Target, a rhodanese-like domain-containing protein from a Chloroflexota bacterium: MIQEVDLQRAKELIGEGIPIVDVREQRDYDSAHVPGAVHIPLNDILMDTSILPEGDILFVCNVGVTSRVASEMALAAGRANVYNMSDGTKGWVAEGNPVDSA

Starting binder, a nanobody (VHH): DVQLVESGGGLVHPGGSLRLSCAASGRTLDLAIMGWFRQAPGKDREFVAAIILLFGSTYYADSVQGRFTISRDNDKNSVYLQMNSLKPEDTAVYYCAANEKGGTGFGTRSIKYWGRGTQVTVSS

This is the structural model for those sequences.
């Protein structure tokens, strides 16, 4: 099951400790990302889904499109539940939420 | 078991187009991902394109983005690769590939089913 989640629901999940995976390119991740997000580019996930964190995952990209593909790949690999942040990092920033940088 | 049969390869001039087909047969309801890899002489087999069958989402190698389009035929368990603006560096044997639900990804070591390949040659 892929659950499309808005920023409020994403914050609830993050507060509960869900692993956050940012699937963007290195440059985007280094510039600004959701605090606590680990960087696993979409291409790496497509090639080997075993590199993903255990359990349910919150996937993030810029606007929810690329992270949707990552979510679909995780389901195809047998994950029961995954979450896609539909507003992405751009929405997160636009709402004034904190970010980390590398 | 699943069998994959490729067709549509051939010789084409630079700038030309080809359409590859891959027909899947057997226990195809268990498939989750289908796609294409290619292998040029003396090189490793490399990813070209994939489609996630349940959702229809597609993904491409950077080298083919914007020139190649993967698609599927829901009724016939076939996938296609439309190759436009072909270049000499696209010359390779093209392999259809598929993996089942619960597989560990679409890397060459994770692929369960391979076709025998079809030759694409881009030459003046």
């Amino acid at each position: 099951m892929i659950q499309e989640v808005d920023l409020q629901r994403a914050k609830e999940l993050i507060g509960e400790g869900i692993p956050i995976v940012d699937v963007r390119e290195q440059r985007d991740y280094d510039s600004a990302h959701v605090p606590g997000a680990v960087h696993i580019p979409l291409n790496d996930i497509l090639m080997d889904t075993s590199i993903l964190p255990e359990g349910d995952i919150l996937f993030v990209c810029n606007v929810g499109v690329t992270s949707r593909v990552a979510s679909e790949m995780a389901l195809a690999a047998g994950r029961a539940n995954v979450y896609n942040m539909s507003d992405g990092t751009k929405g997160w920033v636009a709402e004034g939420n904190p970010v980390d940088s590398a | 078991d699943v069998q994959l049969v490729e067709s549509g390869g051939g010789l084409v001039h630079p700038g030309g187009s080809l359409r590859l087909s891959c027909a899947a047969s057997g226990r195809t309801l268990d498939l989750a991902i289908m796609g294409w890899f290619r292998q040029a002489p003396g090189k490793d087999r490399e990813f070209v394109a994939a489609i996630i069958l349940l959702f229809g989402s597609t993904y491409y190698a950077d080298s083919v983005q914007g020139r190649f389009t993967i698609s599927r035929d829901n009724d016939k368990n076939s996938v296609y690769l439309q190759m436009n603006s072909l270049k000499p560096e696209d010359t390779a044997v093209y392999y259809c590939a598929a993996n089942e639900k619960g597989g560990t990804g679409f890397g060459t070591r994770s692929i369960k089913y391979w076709g025998r390949g079809t030759q694409v040659t881009v030459s003046s």

Numbering runs sequentially along each chain and follows no antibody scheme. The site is largely helical, centred on target residues L42 to T49 and E72 to A76. In the binder's CDR2, I52 rests on target E72 and M73, F55 on target I2 and E72, and Y59 on target L42, N43 and L46, while S57 hydrogen bonds to target E72. Binder I33 in CDR1 meets target M73, and framework F47 meets target M47. The binder's CDR3 uses its main chain: G102, T104, F106 and G107 hydrogen bond to the backbone of target A76, T49, L46 and M47, respectively.

All structures, and all verdicts on whether a swap strengthens, weakens or maintains binding, come from computation rather than measurement. Swaps are always in the binder, and each candidate is built on and compared with the working design, the best so far.

What does L29S, in CDR1, do to binding?

Prediction: Computed binding stays about the same, and the swap is not kept. Neither leucine nor serine has a lasting contact with the target here, which probably explains why a greasy side chain can give way to a small polar one.

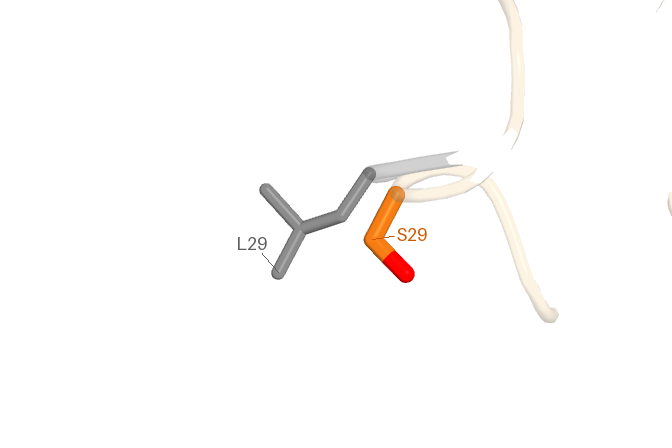
L29S, with no target residue near enough to draw; close-ups show old side chains in gray, new ones in orange and target residues in blue. Each close-up shows one of several predicted models, with close polar atoms joined by dashes; a bond that most other predictions lack is treated as absent in the text.

How does I52R/F106Y compare with the working design?

Prediction: It is predicted to bind far worse. The candidate has no reliable placement on the target, so its new contacts are unknown. Arginine puts a long, charged side chain where isoleucine lay against target E72 and M73, and tyrosine adds a hydroxyl to a residue whose backbone bonds to target L46. Either could be responsible.

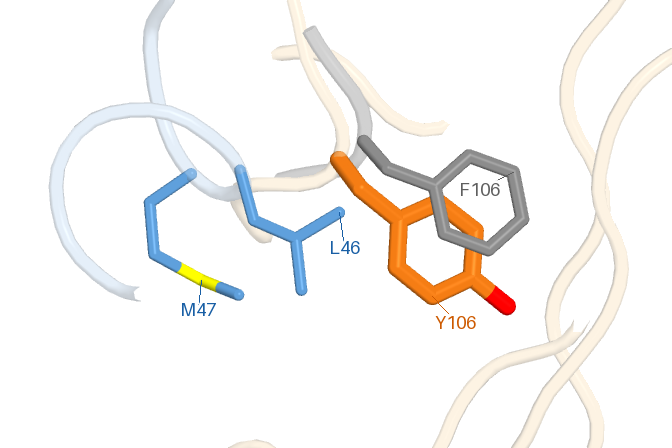
F106Y beside target L46 and M47.

What happens with I52M/G105F?

Prediction: Predicted affinity decreases sharply, and no trustworthy complex emerges. Methionine keeps binder position 52 hydrophobic but changes its shape. Binder G105 only grazes target L46 to T49 and M73, and a phenyl ring may not fit so near the bonded CDR3 backbone, though the effects of the swaps cannot be separated.

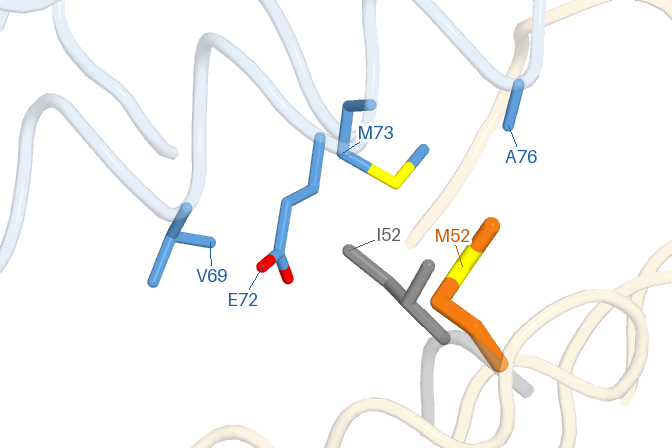
I52M among target V69, E72, M73 and A76.

How does I52K/G103Y fare?

Prediction: Computed binding goes far down. Lysine might seem a partner for target E72, but the isoleucine it replaces also covers the nonpolar target M73. Tyrosine adds bulk where glycine skims target T49, A76 and A77. With the binding geometry uncertain, buried charge and crowding are only possible explanations.

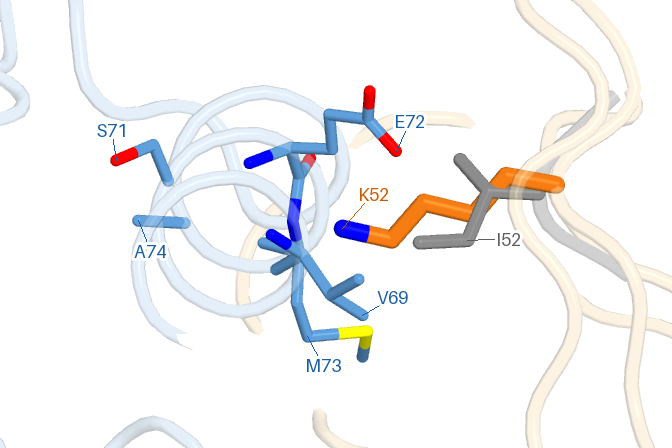
I52K laid onto the earlier design's pose, near target V69, E72 and M73.

What is the effect of F55T/G103W?

Prediction: This candidate is predicted to bind worse. Binder T55 gains a hydrogen bond to target E72 but gives up the ring's contact with target I2. Binder W103 lies against target L46, T49, M73 and A77 and makes a backbone hydrogen bond to T49, while binder F47 and F106 gain packing on target L46.

However, binder I33 leaves target M73, and binder G107 loses its backbone bond to target M47. The added packing apparently does not repay what is lost.

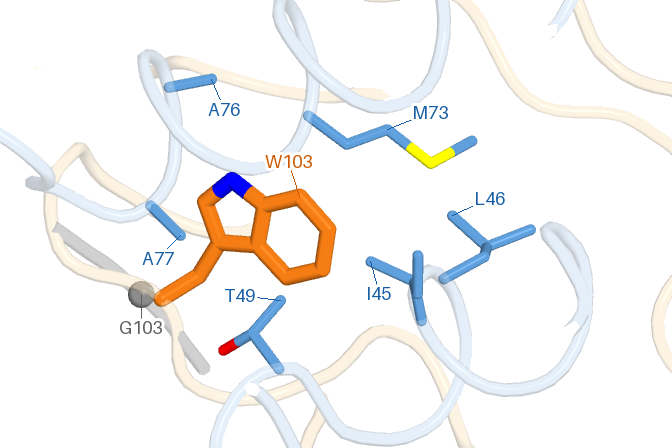
G103W with target L46, T49, M73 and A77 among its neighbours.

Where does F55L/S57W leave binding?

Prediction: Predicted affinity falls steeply, with no dependable pose to inspect. Leucine removes the ring that lay on target I2 and E72, and tryptophan replaces the small hydroxyl group that bonded to E72. Disturbing the fit around this glutamate is a plausible cause.

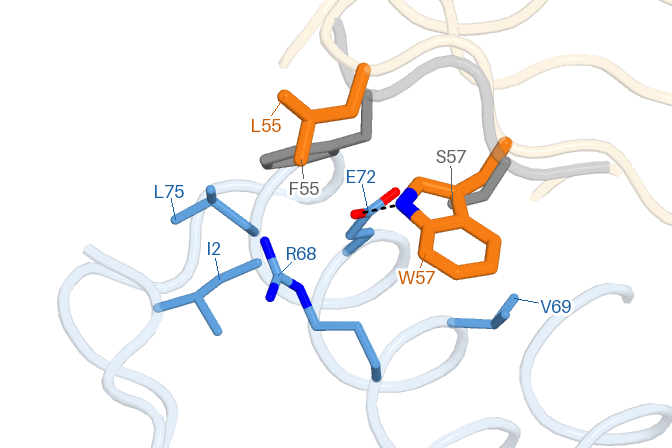
F55L/S57W near target I2, R68, V69, E72 and L75.

What follows from F55N/T104Y?

Prediction: The pair is predicted to bind much worse, and its position on the target is unresolved. Asparagine offers little nonpolar surface to target I2, while tyrosine might disturb the backbone bonding between binder position 104 and target T49. Neither swap is tested alone.

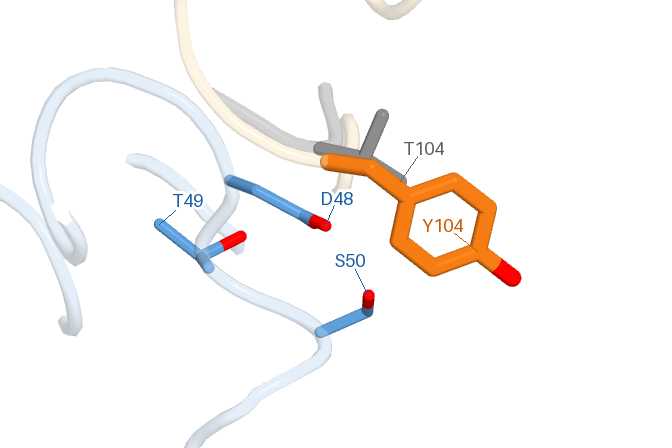
T104Y beside target D48, T49 and S50.

How does binding respond to I33L?

Prediction: Predicted affinity is essentially unchanged, so the working design keeps isoleucine. Leucine leans on target M73 as isoleucine does, suggesting that this contact accepts either branching pattern in a hydrophobic side chain of this size.

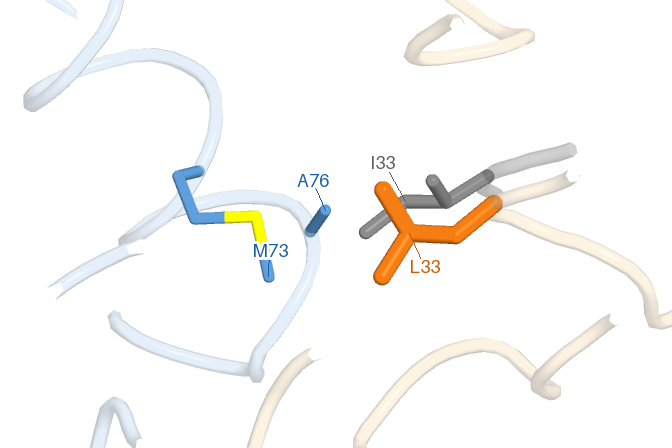
I33L next to target M73 and A76.

What does F55N/Y59N do?

Prediction: Computed binding drops a long way, and the candidate cannot be placed with confidence. Binder F55 covered target I2 and E72, and binder Y59 covered target L42, N43 and L46. Short polar amides are probably poor substitutes for broad rings on these partly hydrophobic patches.

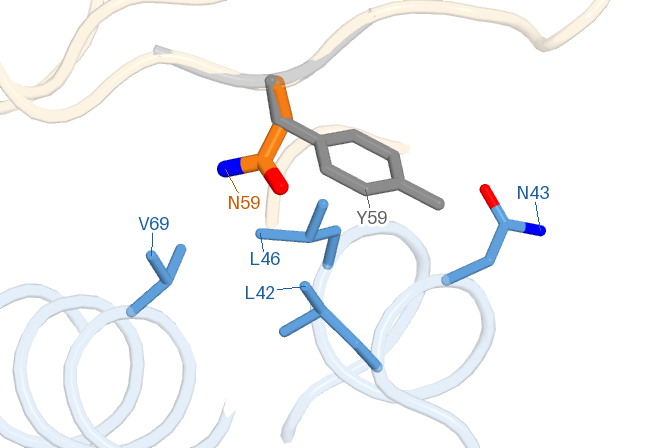
Y59N laid onto the earlier design's pose, near target L42, N43, L46 and V69.

How does G102A/T104S, in CDR3, compare?

Prediction: Predicted affinity decreases. Binder A102 loses glycine's backbone bond to target A76 and merely brushes target A76 to G78. Binder S104 retains the main-chain pairing with target T49 but loses other hydrogen bonding to it. Even small swaps seem able to upset this loop's alignment.

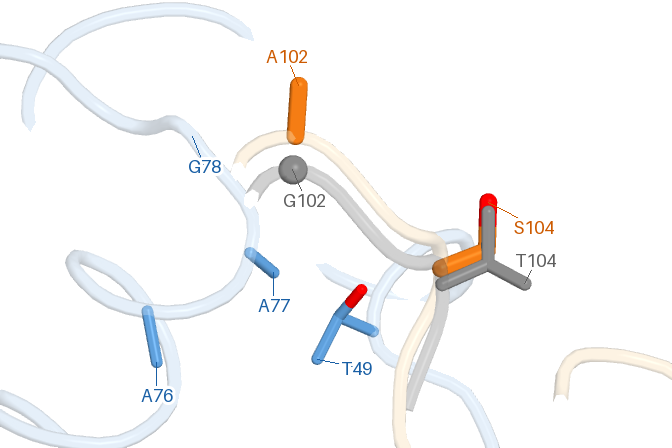
G102A/T104S with target T49, A76, A77 and G78.

What comes of K101R/G103S?

Prediction: Computed binding holds roughly level, and neither swap is carried forward. Arginine, like lysine, only grazes target A76. Serine stays in light contact with target T49 and A77, so binder position 103 apparently has room for a small side chain.

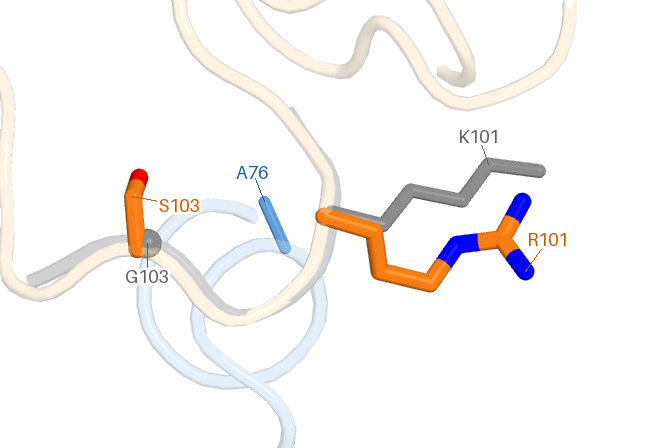
K101R/G103S near target A76.

How does T104K/S110Y fare?

Prediction: It is predicted to bind far better and becomes the working design. Binder K104 preserves threonine's backbone hydrogen bonding with target T49. Where binder S110 hardly reached target M47, Y110 lies against target D48 and hydrogen bonds to it. The unchanged binder R109 also forms a salt bridge with that aspartate.

A hydroxyl donor and a positive charge both suit a carboxylate, so engaging target D48 is a likely reason for the gain. Because the swaps arrive together, neither can take sole credit.

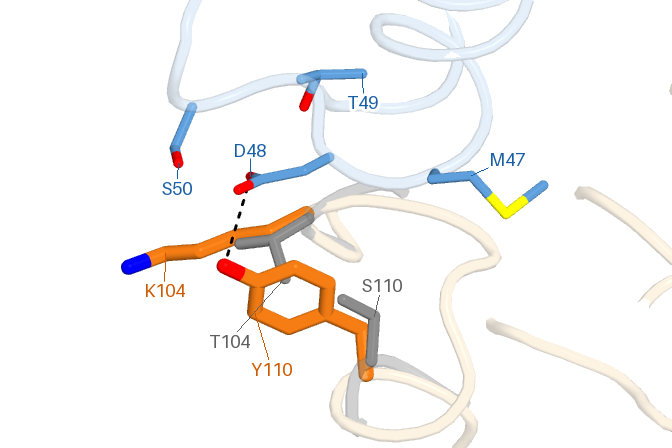
T104K/S110Y alongside target M47, D48, T49 and S50.

What is the effect of A32L, in CDR1?

Prediction: Computed binding goes down, and alanine stays. Leucine packs against target A76, which alanine scarcely reaches, so the contacts do not explain the loss. An added contact does not guarantee higher predicted affinity.

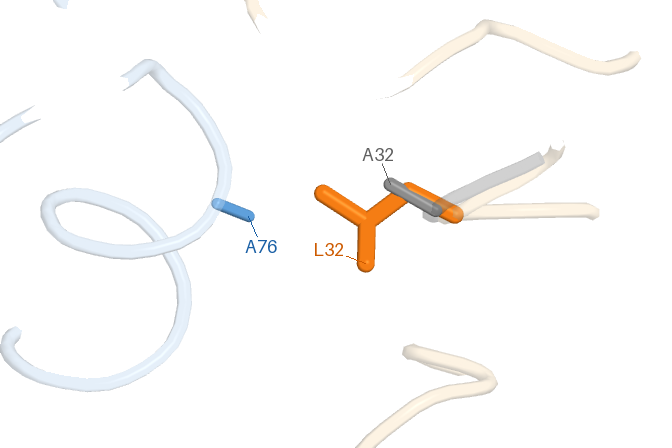
A32L beside target A76.

What does K101R do on its own?

Prediction: The candidate is predicted to bind about as well as the working design, which keeps lysine. Lysine skims target L75 and A76, and arginine skims only A76. As before, this peripheral position seems indifferent to which positive side chain it carries.

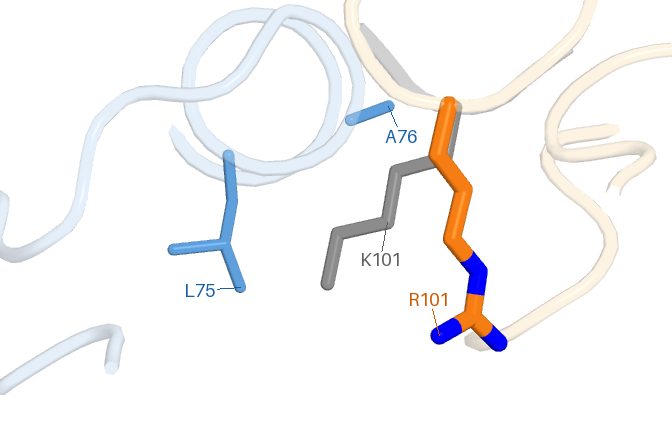
K101R near target L75 and A76.

Where does Y59R/F106Q leave binding?

Prediction: Predicted affinity decreases greatly. In the working design, binder Y59 both packs against target N43 and hydrogen bonds to it. Arginine loses that residue while still touching target L42 and L46. Binder Q106 keeps the backbone bond to target L46 and also packs against it. The lost contact, or more polar groups beside the leucines, may be the cause, but neither swap is isolated.

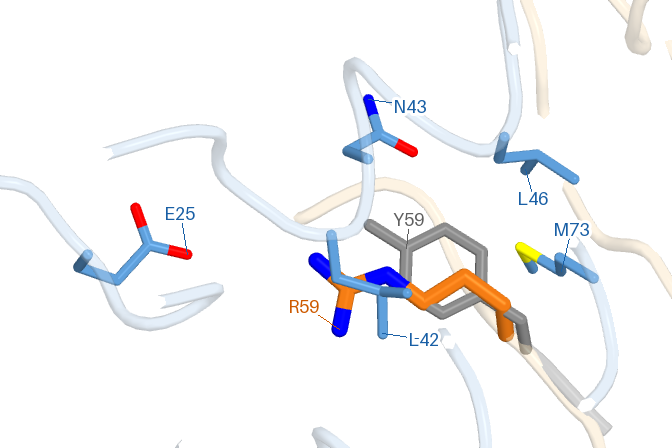
Y59R among target E25, L42, N43, L46 and M73.

What happens with G102I/G107V?

Prediction: The candidate is predicted to bind far worse, and no credible bound arrangement is found. The glycines were bonded to the backbone of target A76 and M47, respectively. Side chains branched close to the main chain take up space and restrict its angles, which could prevent that close approach.

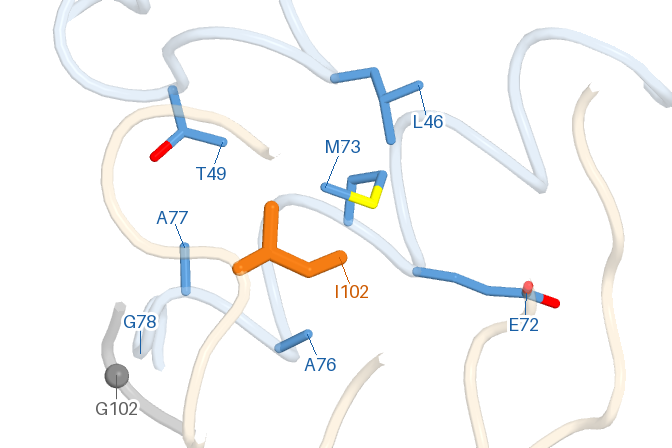
G102I laid onto the earlier design's pose, with target residues including M73, A76, A77 and G78.

How does binding respond to N99I, in CDR3?

Prediction: Predicted affinity increases, and the swap joins the working design. Neither asparagine nor isoleucine holds a steady contact with the target, and binder I33 loses its packing on target M73, so the contacts do not account for the gain. Isoleucine may support the loop from within the nanobody, but that is conjecture.

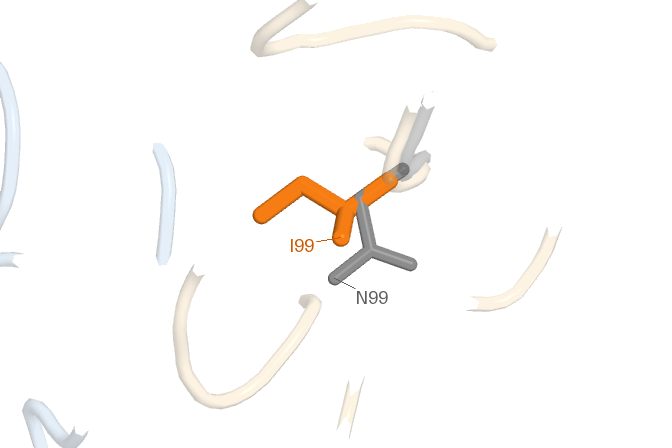
N99I, with no target residue close enough to draw.

What follows from Y59W/G103P?

Prediction: Computed binding goes down steeply, and the pair is dropped. Tryptophan keeps target L42 and L46 but loses tyrosine's contacts with target N43 and M73, while proline gives up glycine's light touch on the target. Binder I33 also parts from target A76, binder I52 parts from target M73, and binder K104 loses its main-chain pairing with target T49. Such scattered losses suggest that the larger ring, the stiffer loop or both shift the interface.

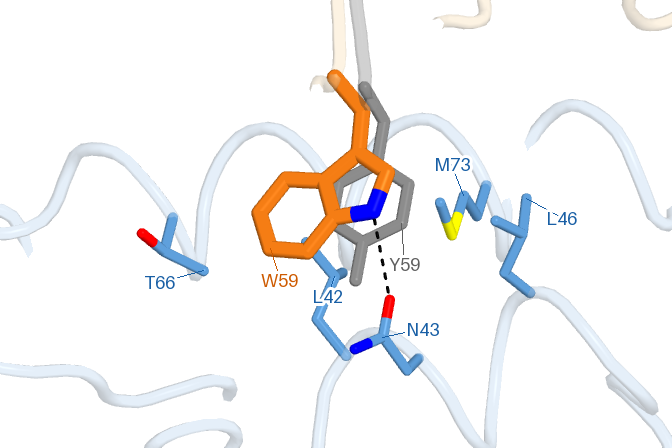
Y59W among target L42, N43, L46, T66 and M73.

The best design overall carries N99I/T104K/S110Y and is predicted to bind far better than the start, with a confidently modelled interface.

Final binder: DVQLVESGGGLVHPGGSLRLSCAASGRTLDLAIMGWFRQAPGKDREFVAAIILLFGSTYYADSVQGRFTISRDNDKNSVYLQMNSLKPEDTAVYYCAAIEKGGKGFGTRYIKYWGRGTQVTVSS

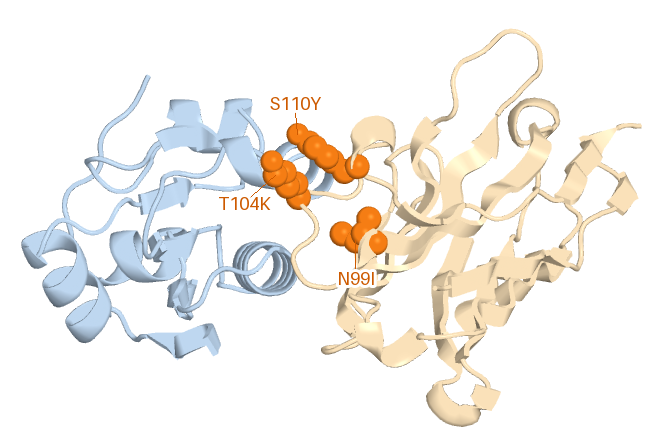
The final complex, with the target in pale blue, the binder in pale orange and the side chains of N99I/T104K/S110Y as orange spheres.

For this target, the predictions favor a CDR3 whose backbone, at G102, K104, F106 and G107, pairs with target A76, T49, L46 and M47. Beside it, they favor an aromatic hydrogen bond donor and a positive charge, binder Y110 and R109, around target D48. Isoleucine is preferred to asparagine at binder position 99, although it has no steady target contact.

Elsewhere they favor keeping hydrophobic and aromatic cover: binder I52 on target E72 and M73, binder F55 on target I2, E72 and L75, and binder Y59 on target L42, N43, L46 and M73. Binder F47 covers target L46 and M47, binder I33 meets target A76, and the small binder S57 offers a hydrogen bond to target E72.

The predictions argue against leucine at binder position 32. They also discourage replacing binder I52, F55 or Y59, adding side chains at G102 or G107, and putting large rings at G103 or G105 or proline at G103, although these warnings all rest on paired swaps. The favored design adds contacts while leaving the CDR3 backbone pairing and CDR2 packing intact.